User: The target is a nucleotidyltransferase domain-containing protein from Rhodothermales.

Target sequence: MSAAPTSPSDDAPPWPTPDPSHVQAAVRQLVDAFDPLRIVVFGSFAREEMHPSSDLDLLVVLPEVDHKRDAAVAMRRELSDLPVSKDIVVATPEEIEARRESTWHIIARALDDGITVYSKDQDHVRATPAR

Starting binder: NDNILSLATLMKLIRRYRRRLRRAERSPGVSEREKRVLRRQYRRLLEMAYEAAEDPEQRREILRQMRAVA

Folding the sequences together gives this model.
């Protein structure tokens, strides 16, 4: 193994550690572009274990989706101006109910470890009246 | 209108990051660089909560917390 000096090239941007401002920007952009029901941040951010190689992991809940892969690609493209690595999981309410008890499925893990950072509040607002 | 994250959400994150930061500051296995990152993230959450809060007493409390983490 060599201890040679690193290349002087700065072509590869250093990825900053994802932080709360990146979460807010991502949520704002996704809400504006896709009108989701809910966004859950999970993974290392939700566990307070962020480091430079960490992804910003987001579960984005849409009322319905024809092609989940296409939706995830569109969301990643929408967020391309954020200088952090992103991992996006798209789900529908039906999938969340079906997977709530599945301990190995990515959706269940996201709900288990994650923090809801945006909710359209349609169902929860009825239980907590707005002023 | 730029406060897409609710105050309730921000306060939840603040409590979690405060707990993690306290653990990190007592741990010999956590580097000073890692602690600096946690402090920055915790301070950022407090700043965002300050901007989201409308109640003057709550805003004063958040400012107090920001000073304590300095």
């Amino acid at each position: 193994m060599s201890a040679a000096p690193t290349s002087p090239s700065d072509d590869a941007p250093p990825w900053p550690t994802p932080d709360p401002s990146h979460v807010q920007a991502a949520v704002r952009q996704l809400v504006d572009a896709f009108d989701p029901l809910r966004i859950v941040v999970f993974g290392s951010f939700a566990r307070e274990e962020m480091h430079p190689s960490s992804d910003l992991d987001l579960l984005v809940v849409l009322p319905e989706v024809d092609h989940k892969r296409d939706a995830a690609v569109a969301m990643r493209r929408e967020l391309s101006d954020l200088p952090v690595s992103k991992d996006i999981v798209v789900a529908t309410p039906e999938e969340i109910e079906a997977r709530r008890e599945s301990t190995w499925h990515i959706i269940a893990r996201a709900l288990d470890d994650g923090i809801t950072v945006y909710s359209k509040d349609q169902d929860h607002v009825r239980a907590t009246p707005a002023r | 209108n730029d406060n897409i994250l609710s105050l309730a959400t921000l306060m939840k994150l603040i409590r979690r990051y405060r707990r993690r930061l306290r653990r990190a500051e007592r741990s010999p296995g956590v580097s000073e660089r890692e602690k600096r990152v946690l402090r920055r993230q915790y301070r950022r959450l407090l700043e965002m909560a300050y901007e989201a809060a409308e109640d003057p007493e709550q805003r004063r409390e958040i400012l107090r917390q920001m000073r304590a983490v300095a």

Model: All structures and binding outcomes here are computed predictions, not measurements.

User: Binder T9, in the first helix, packs against target V117. True or false: T9→E weakens predicted binding.

Model: True, and greatly. No reliable bound arrangement emerges, probably because a longer, charged side chain suits this hydrophobic contact poorly.

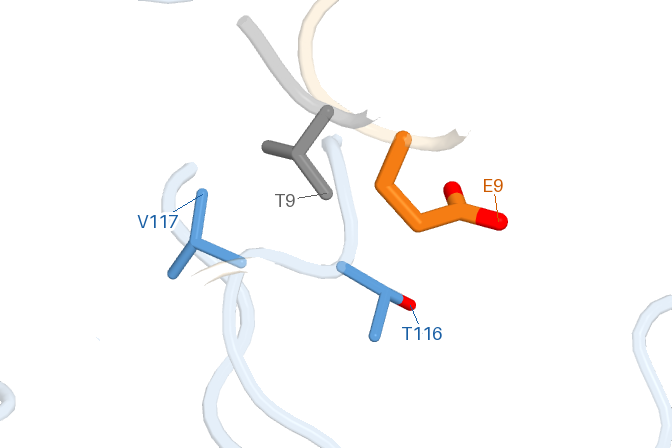
T9→E near target T116 and V117, with the old side chain gray, the new one orange and the target blue. Dashes in these pictures mark polar contacts in a single prediction; a bond that most other predictions lack is treated as absent in the text.

User: Binder T9 meets target V117, L13 meets target F45 and I115, and Q41 bonds to target P18's backbone beside P20 and M50. How does T9→K + L13Y + Q41M compare with the start?

Model: Far behind, with no dependable predicted complex. Charge beside valine or the missing amide could each contribute.

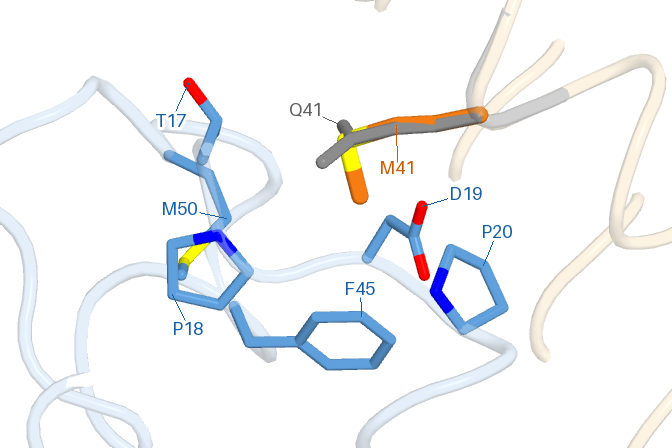
Q41→M overlaid on the earlier pose, near target P18, P20 and M50.

User: In the opening loop, binder D2 grazes target Q24 and R28, while L5 contacts target Q24, V27 and V117. Would D2→K + L5W help?

Model: Probably not; it looks much worse, and its placement is uncertain. Lysine may repel target R28, or tryptophan may be too bulky.

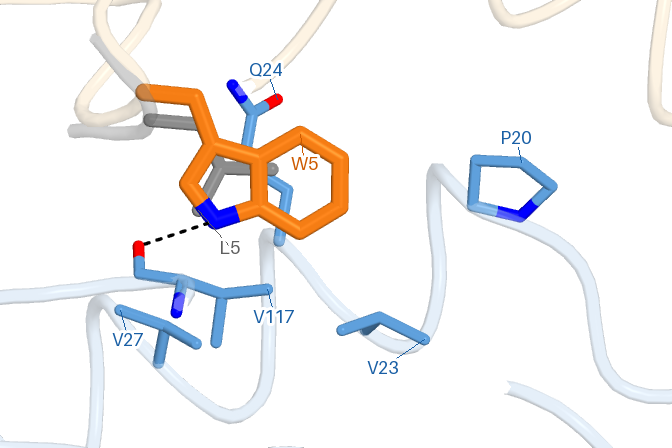
L5→W near target Q24, V27 and V117.

User: Neighbouring binder I4 lies against target Q24, V27, R28, V31 and Y118. Does I4→L + L5F favour binding?

Model: It is predicted to disfavour it strongly, leaving no convincing pose. Both residues stay hydrophobic, so shape seems to matter here.

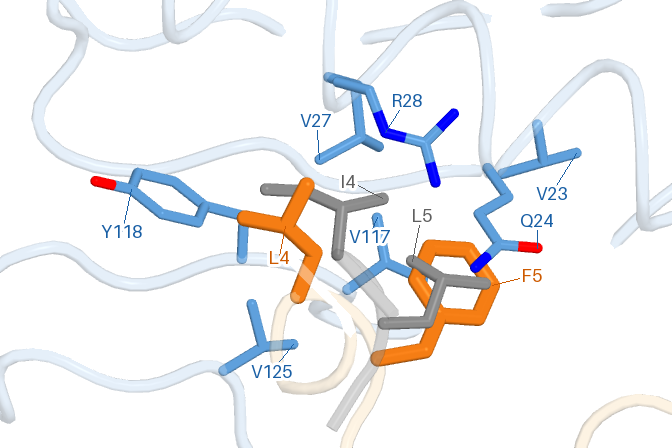
I4→L + L5F near target V27, V117 and Y118.

User: In the second helix, binder L38 brushes target E48 and L45 rests on target P20. True or false: T9→G + L38N + L45Q binds less tightly than the start.

Model: True, far less in the prediction, with no settled pose. All three remove nonpolar surface, and glycine may also loosen the helix.

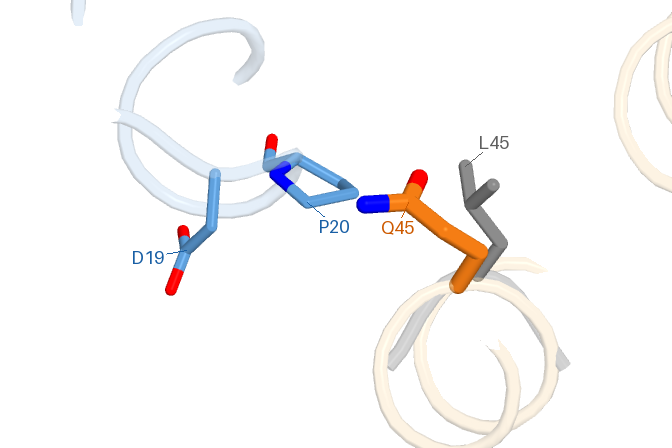
L45→Q overlaid on the earlier pose, near target D19 and P20.

User: Binder L45 and M48 share target P20, and M48 also reaches target Q24. True or false: L45→F + M48G makes a weaker binder.

Model: True, it is predicted to be much weaker and cannot be placed reliably. Phenylalanine may crowd the proline, while glycine gives up methionine's packing.

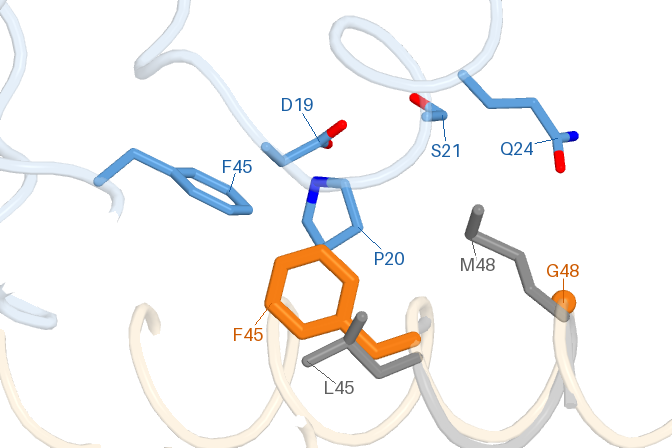
L45→F + M48G overlaid on the earlier pose, near target P20 and Q24.

User: Binder N3 only skims target Q24. How does N3→M stack up against the start?

Model: Ahead in predicted binding, so it becomes the current lead. M3 packs against target Q24, which gains hydrogen bonds from the backbone of binder D2, I4 and L5. Binder Y17 stops packing on target F45, but a better-seated loop plausibly outweighs that.

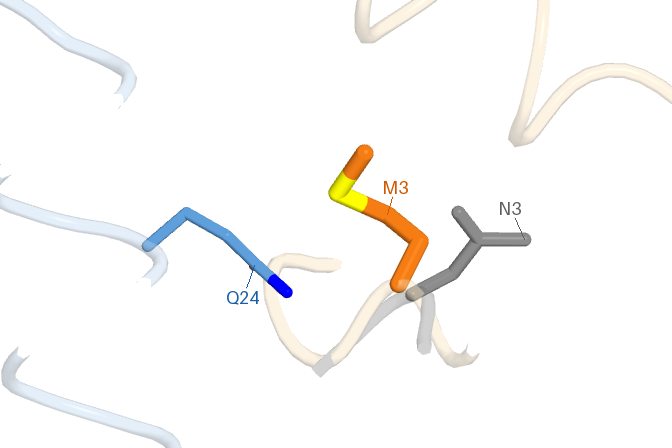
N3→M beside target Q24.

User: Binder L5 now contacts target V23, Q24, V27 and V117, while V37 hardly reaches target T17 and M50. Would L5→R + V37I improve the current lead?

Model: Probably not; it looks far worse, with no trustworthy pose. Placing a charge among three valines is the likelier cause.

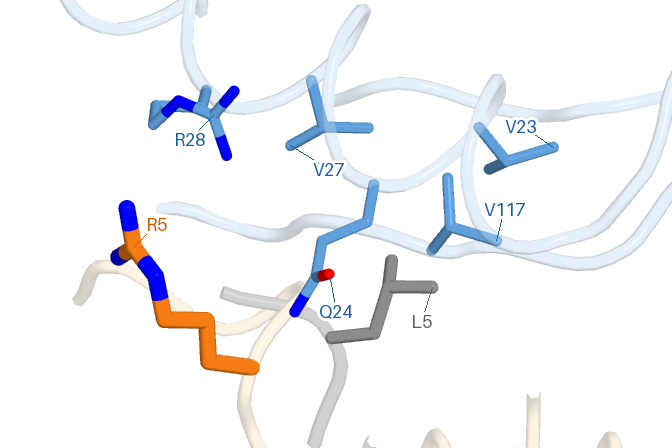
L5→R near target V23, V27 and V117.

User: Binder L13 sits against target F45 and I115, and L38 grazes target E48. Does L13→R + L38M favour binding?

Model: The prediction strongly disfavours it and finds no clear binding mode. Arginine probably suits that hydrophobic patch poorly, though its effect is not isolated.

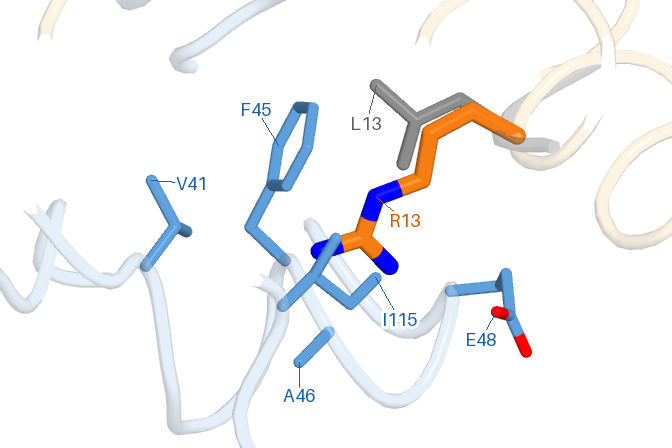
L13→R overlaid on the earlier pose, near target F45 and I115.

User: Binder R16 salt-bridges target E48, bonds to target A46's backbone and contacts target I115. True or false: R16→L + L38Y binds less tightly than the current lead.

Model: False; it is predicted to bind more tightly and takes the lead. L16 packs against target A46, R47 and E48. Y38 lies on target M50 and P52 and hydrogen-bonds to M50's backbone. Binder R19 takes over the salt bridge, which may make R16 dispensable.

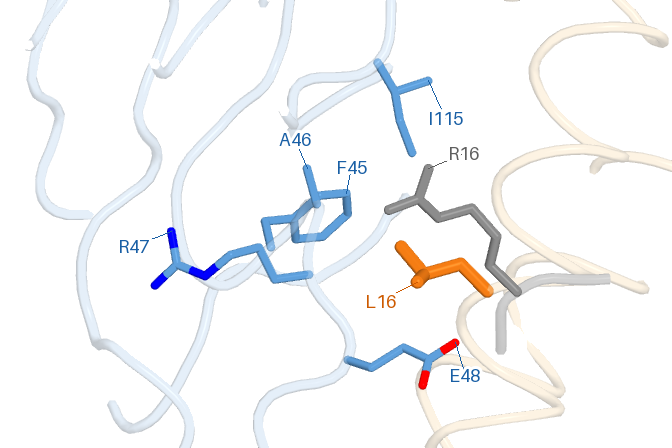
R16→L near target A46, R47 and E48.

User: Binder T9 now bonds to target T116's backbone beside V117, L16 covers target A46 to E48, and M48 touches target P20. True or false: T9→F + L16F + M48T weakens binding.

Model: True, by a wide predicted margin, and no reliable complex forms. Losing threonine's hydroxyl or fitting in two rings could be responsible.

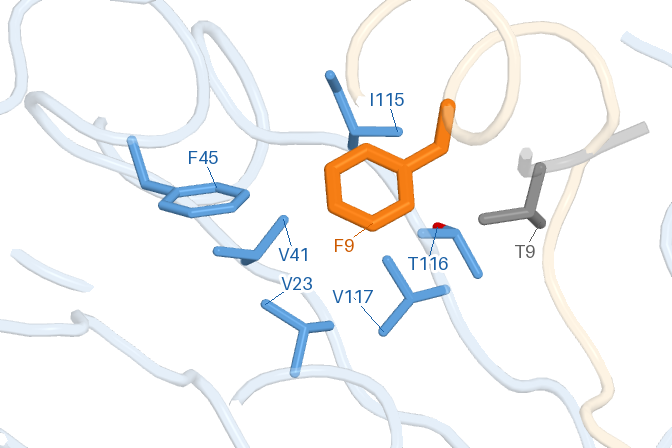
T9→F near target T116 and V117.

User: Binder Y38 holds target M50 and P52, and L45 meets target P20. How does Y38→F + L45Y compare with the current lead?

Model: Far behind in the prediction. Y45 contacts target D19 and P20 and hydrogen-bonds to D19, but F38 keeps no lasting contact, and binder Y17 loses its bond to target F45. Y38's hydroxyl may anchor its ring, though bulk at 45 could also hurt.

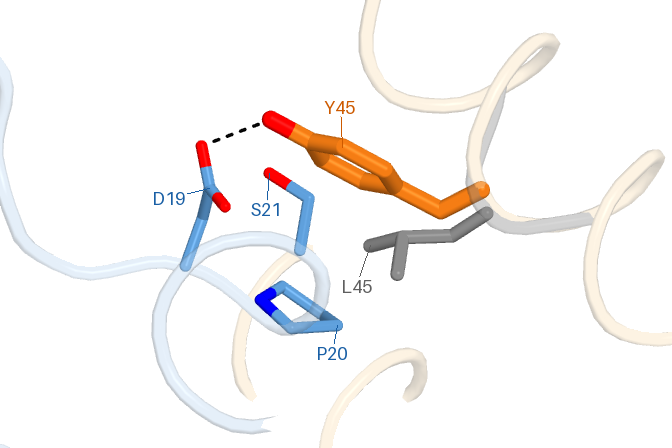
L45→Y near target D19 and P20, with the old binder overlaid on the new pose.

User: Binder K12 has no stable contact, while Y17 packs against target F45 and bonds to its backbone. Would K12→E + Y17F help?

Model: Probably, yes, and it becomes the current lead. E12 reaches target I115, F17 stays on target F45, and binder R20 now bonds to that backbone, perhaps replacing the hydroxyl. Binder E34 also gains target H51 and P52. Neither substitution can be credited alone.

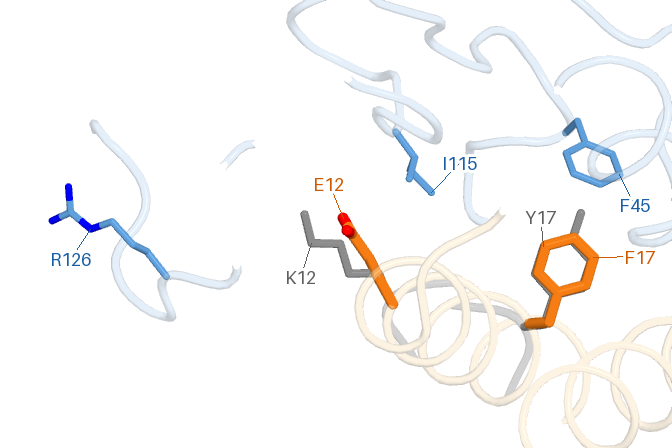
K12→E + Y17F near target F45 and I115.

User: Binder I4 still spans target Q24, V27, R28, V31 and Y118, and M48 contacts target P20 and S21. Does I4→Y + M48S favour binding?

Model: It is expected to disfavour it heavily, with the pose unresolved. Tyrosine may overfill isoleucine's site, and serine may fall short of the proline.

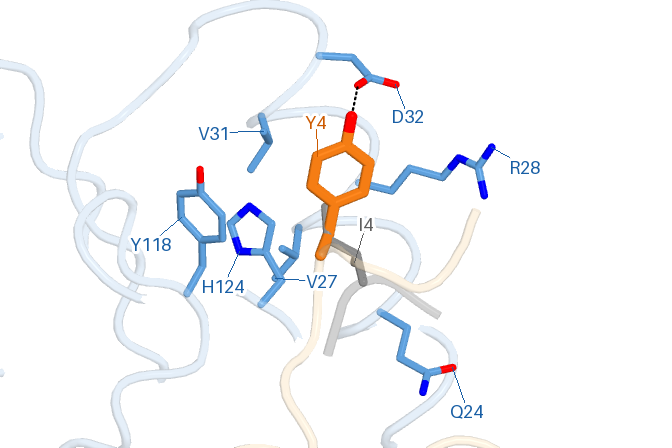
I4→Y near target V27, V31 and Y118.

User: Binder Q41 bonds to target P18's backbone, R44 salt-bridges target D19, and both touch target P20. True or false: I4→Q + Q41L + R44H binds less tightly.

Model: True, much less in the prediction, without a credible pose. It puts two polar links at risk and makes a hydrophobic anchor polar, and any of these could matter.

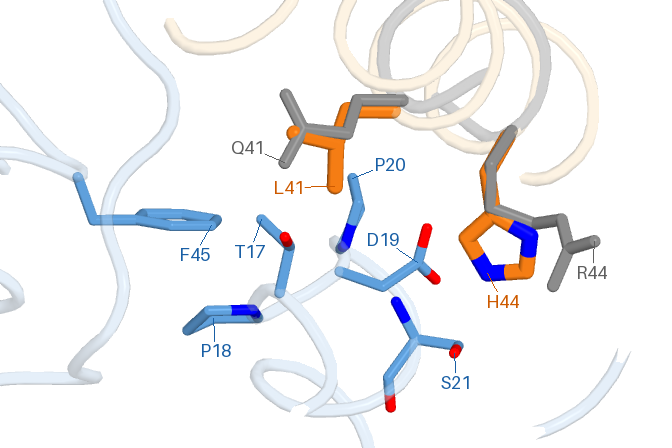
Q41→L + R44H overlaid on the earlier pose, near target P18, D19 and P20.

User: Binder Q41 and M48 both rest on target P20. True or false: Q41→Y + M48F makes a weaker binder.

Model: True, it is predicted to be weaker. Y41 spreads over target W15 and T17 to P20, bonding to T17's backbone in place of P18's, and F48 adds target Q24. Binder L5, R20 and E34 lose some packing, but the contacts do not clearly explain the decline.

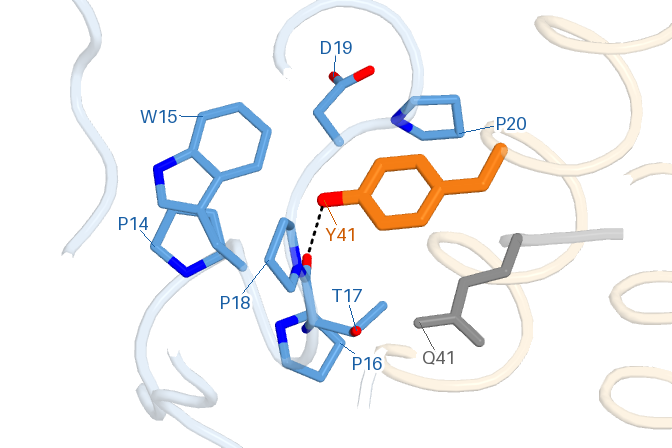
Q41→Y near target W15, T17, P18 and P20.

User: Binder L13 now contacts only target I115, A24 grazes target M50, and L45 lies on target P20. How does L13→F + A24V + L45A stack up against the current lead?

Model: Ahead in predicted binding, and it takes the lead. F13 reaches target P20, V23, V41, F45, I115 and V117, while V24 packs against target M50. A45 nearly leaves target P20, which binder F17 now touches. The smaller alanine may make room for the rings, though the effects cannot be separated.

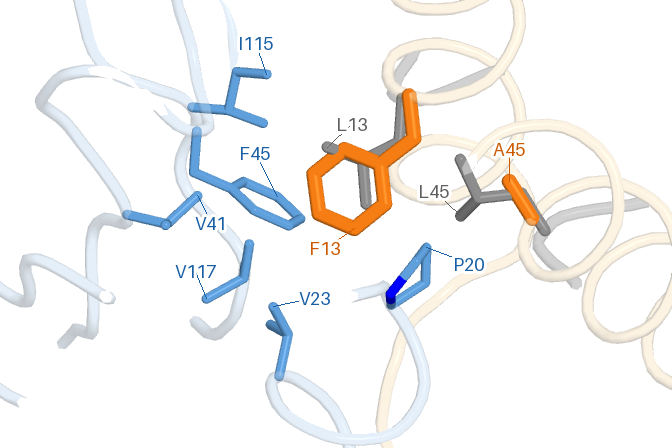
L13→F + L45A near target P20, V23, F45 and I115.

User: Which design is best overall?

Model: That one, carrying N3→M + K12E + L13F + R16L + Y17F + A24V + L38Y + L45A. It is predicted to bind far better than the start, with a confidently modelled interface.

Final binder: NDMILSLATLMEFIRLFRRRLRRVERSPGVSEREKRVYRRQYRRALEMAYEAAEDPEQRREILRQMRAVA

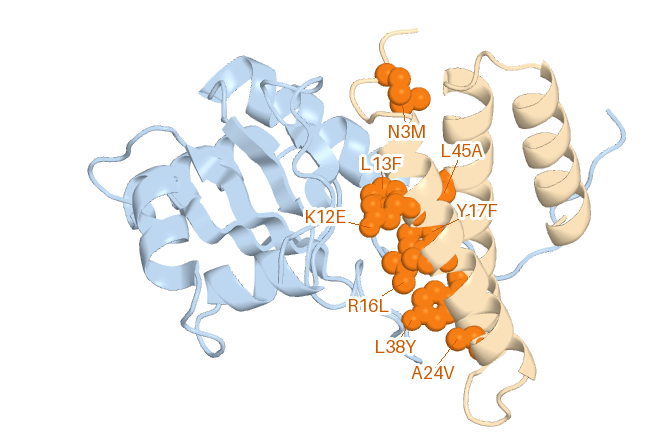
The whole final complex, target pale blue and binder pale orange, with side chains changed from the start as orange spheres.

User: What does this target want from a binder?

Model: The predictions favour a closely fitted hydrophobic centre. Aliphatic binder I4 and L5 cover the surface around target V27 while the loop's backbone bonds to target Q24. Small, hydroxyl-bearing T9 suits target T116 and V117. Aromatic F13 and F17 pack around target P20 and F45, with nonpolar L16 and M48 flanking them and a small residue at 45.

Around that centre, they favour specific polar partners: binder Y38 for the target's E49 to P52 loop, Q41 for target P18's backbone, and arginines at 19, 23 and 44 for target E48 and D19.

They argue against charge at binder 5, 9 or 13, rings at 4, 5, 9 or 45, and replacing Q41 or M48. Only N3→M and T9→E appear alone, so the other preferences are inferred from combinations.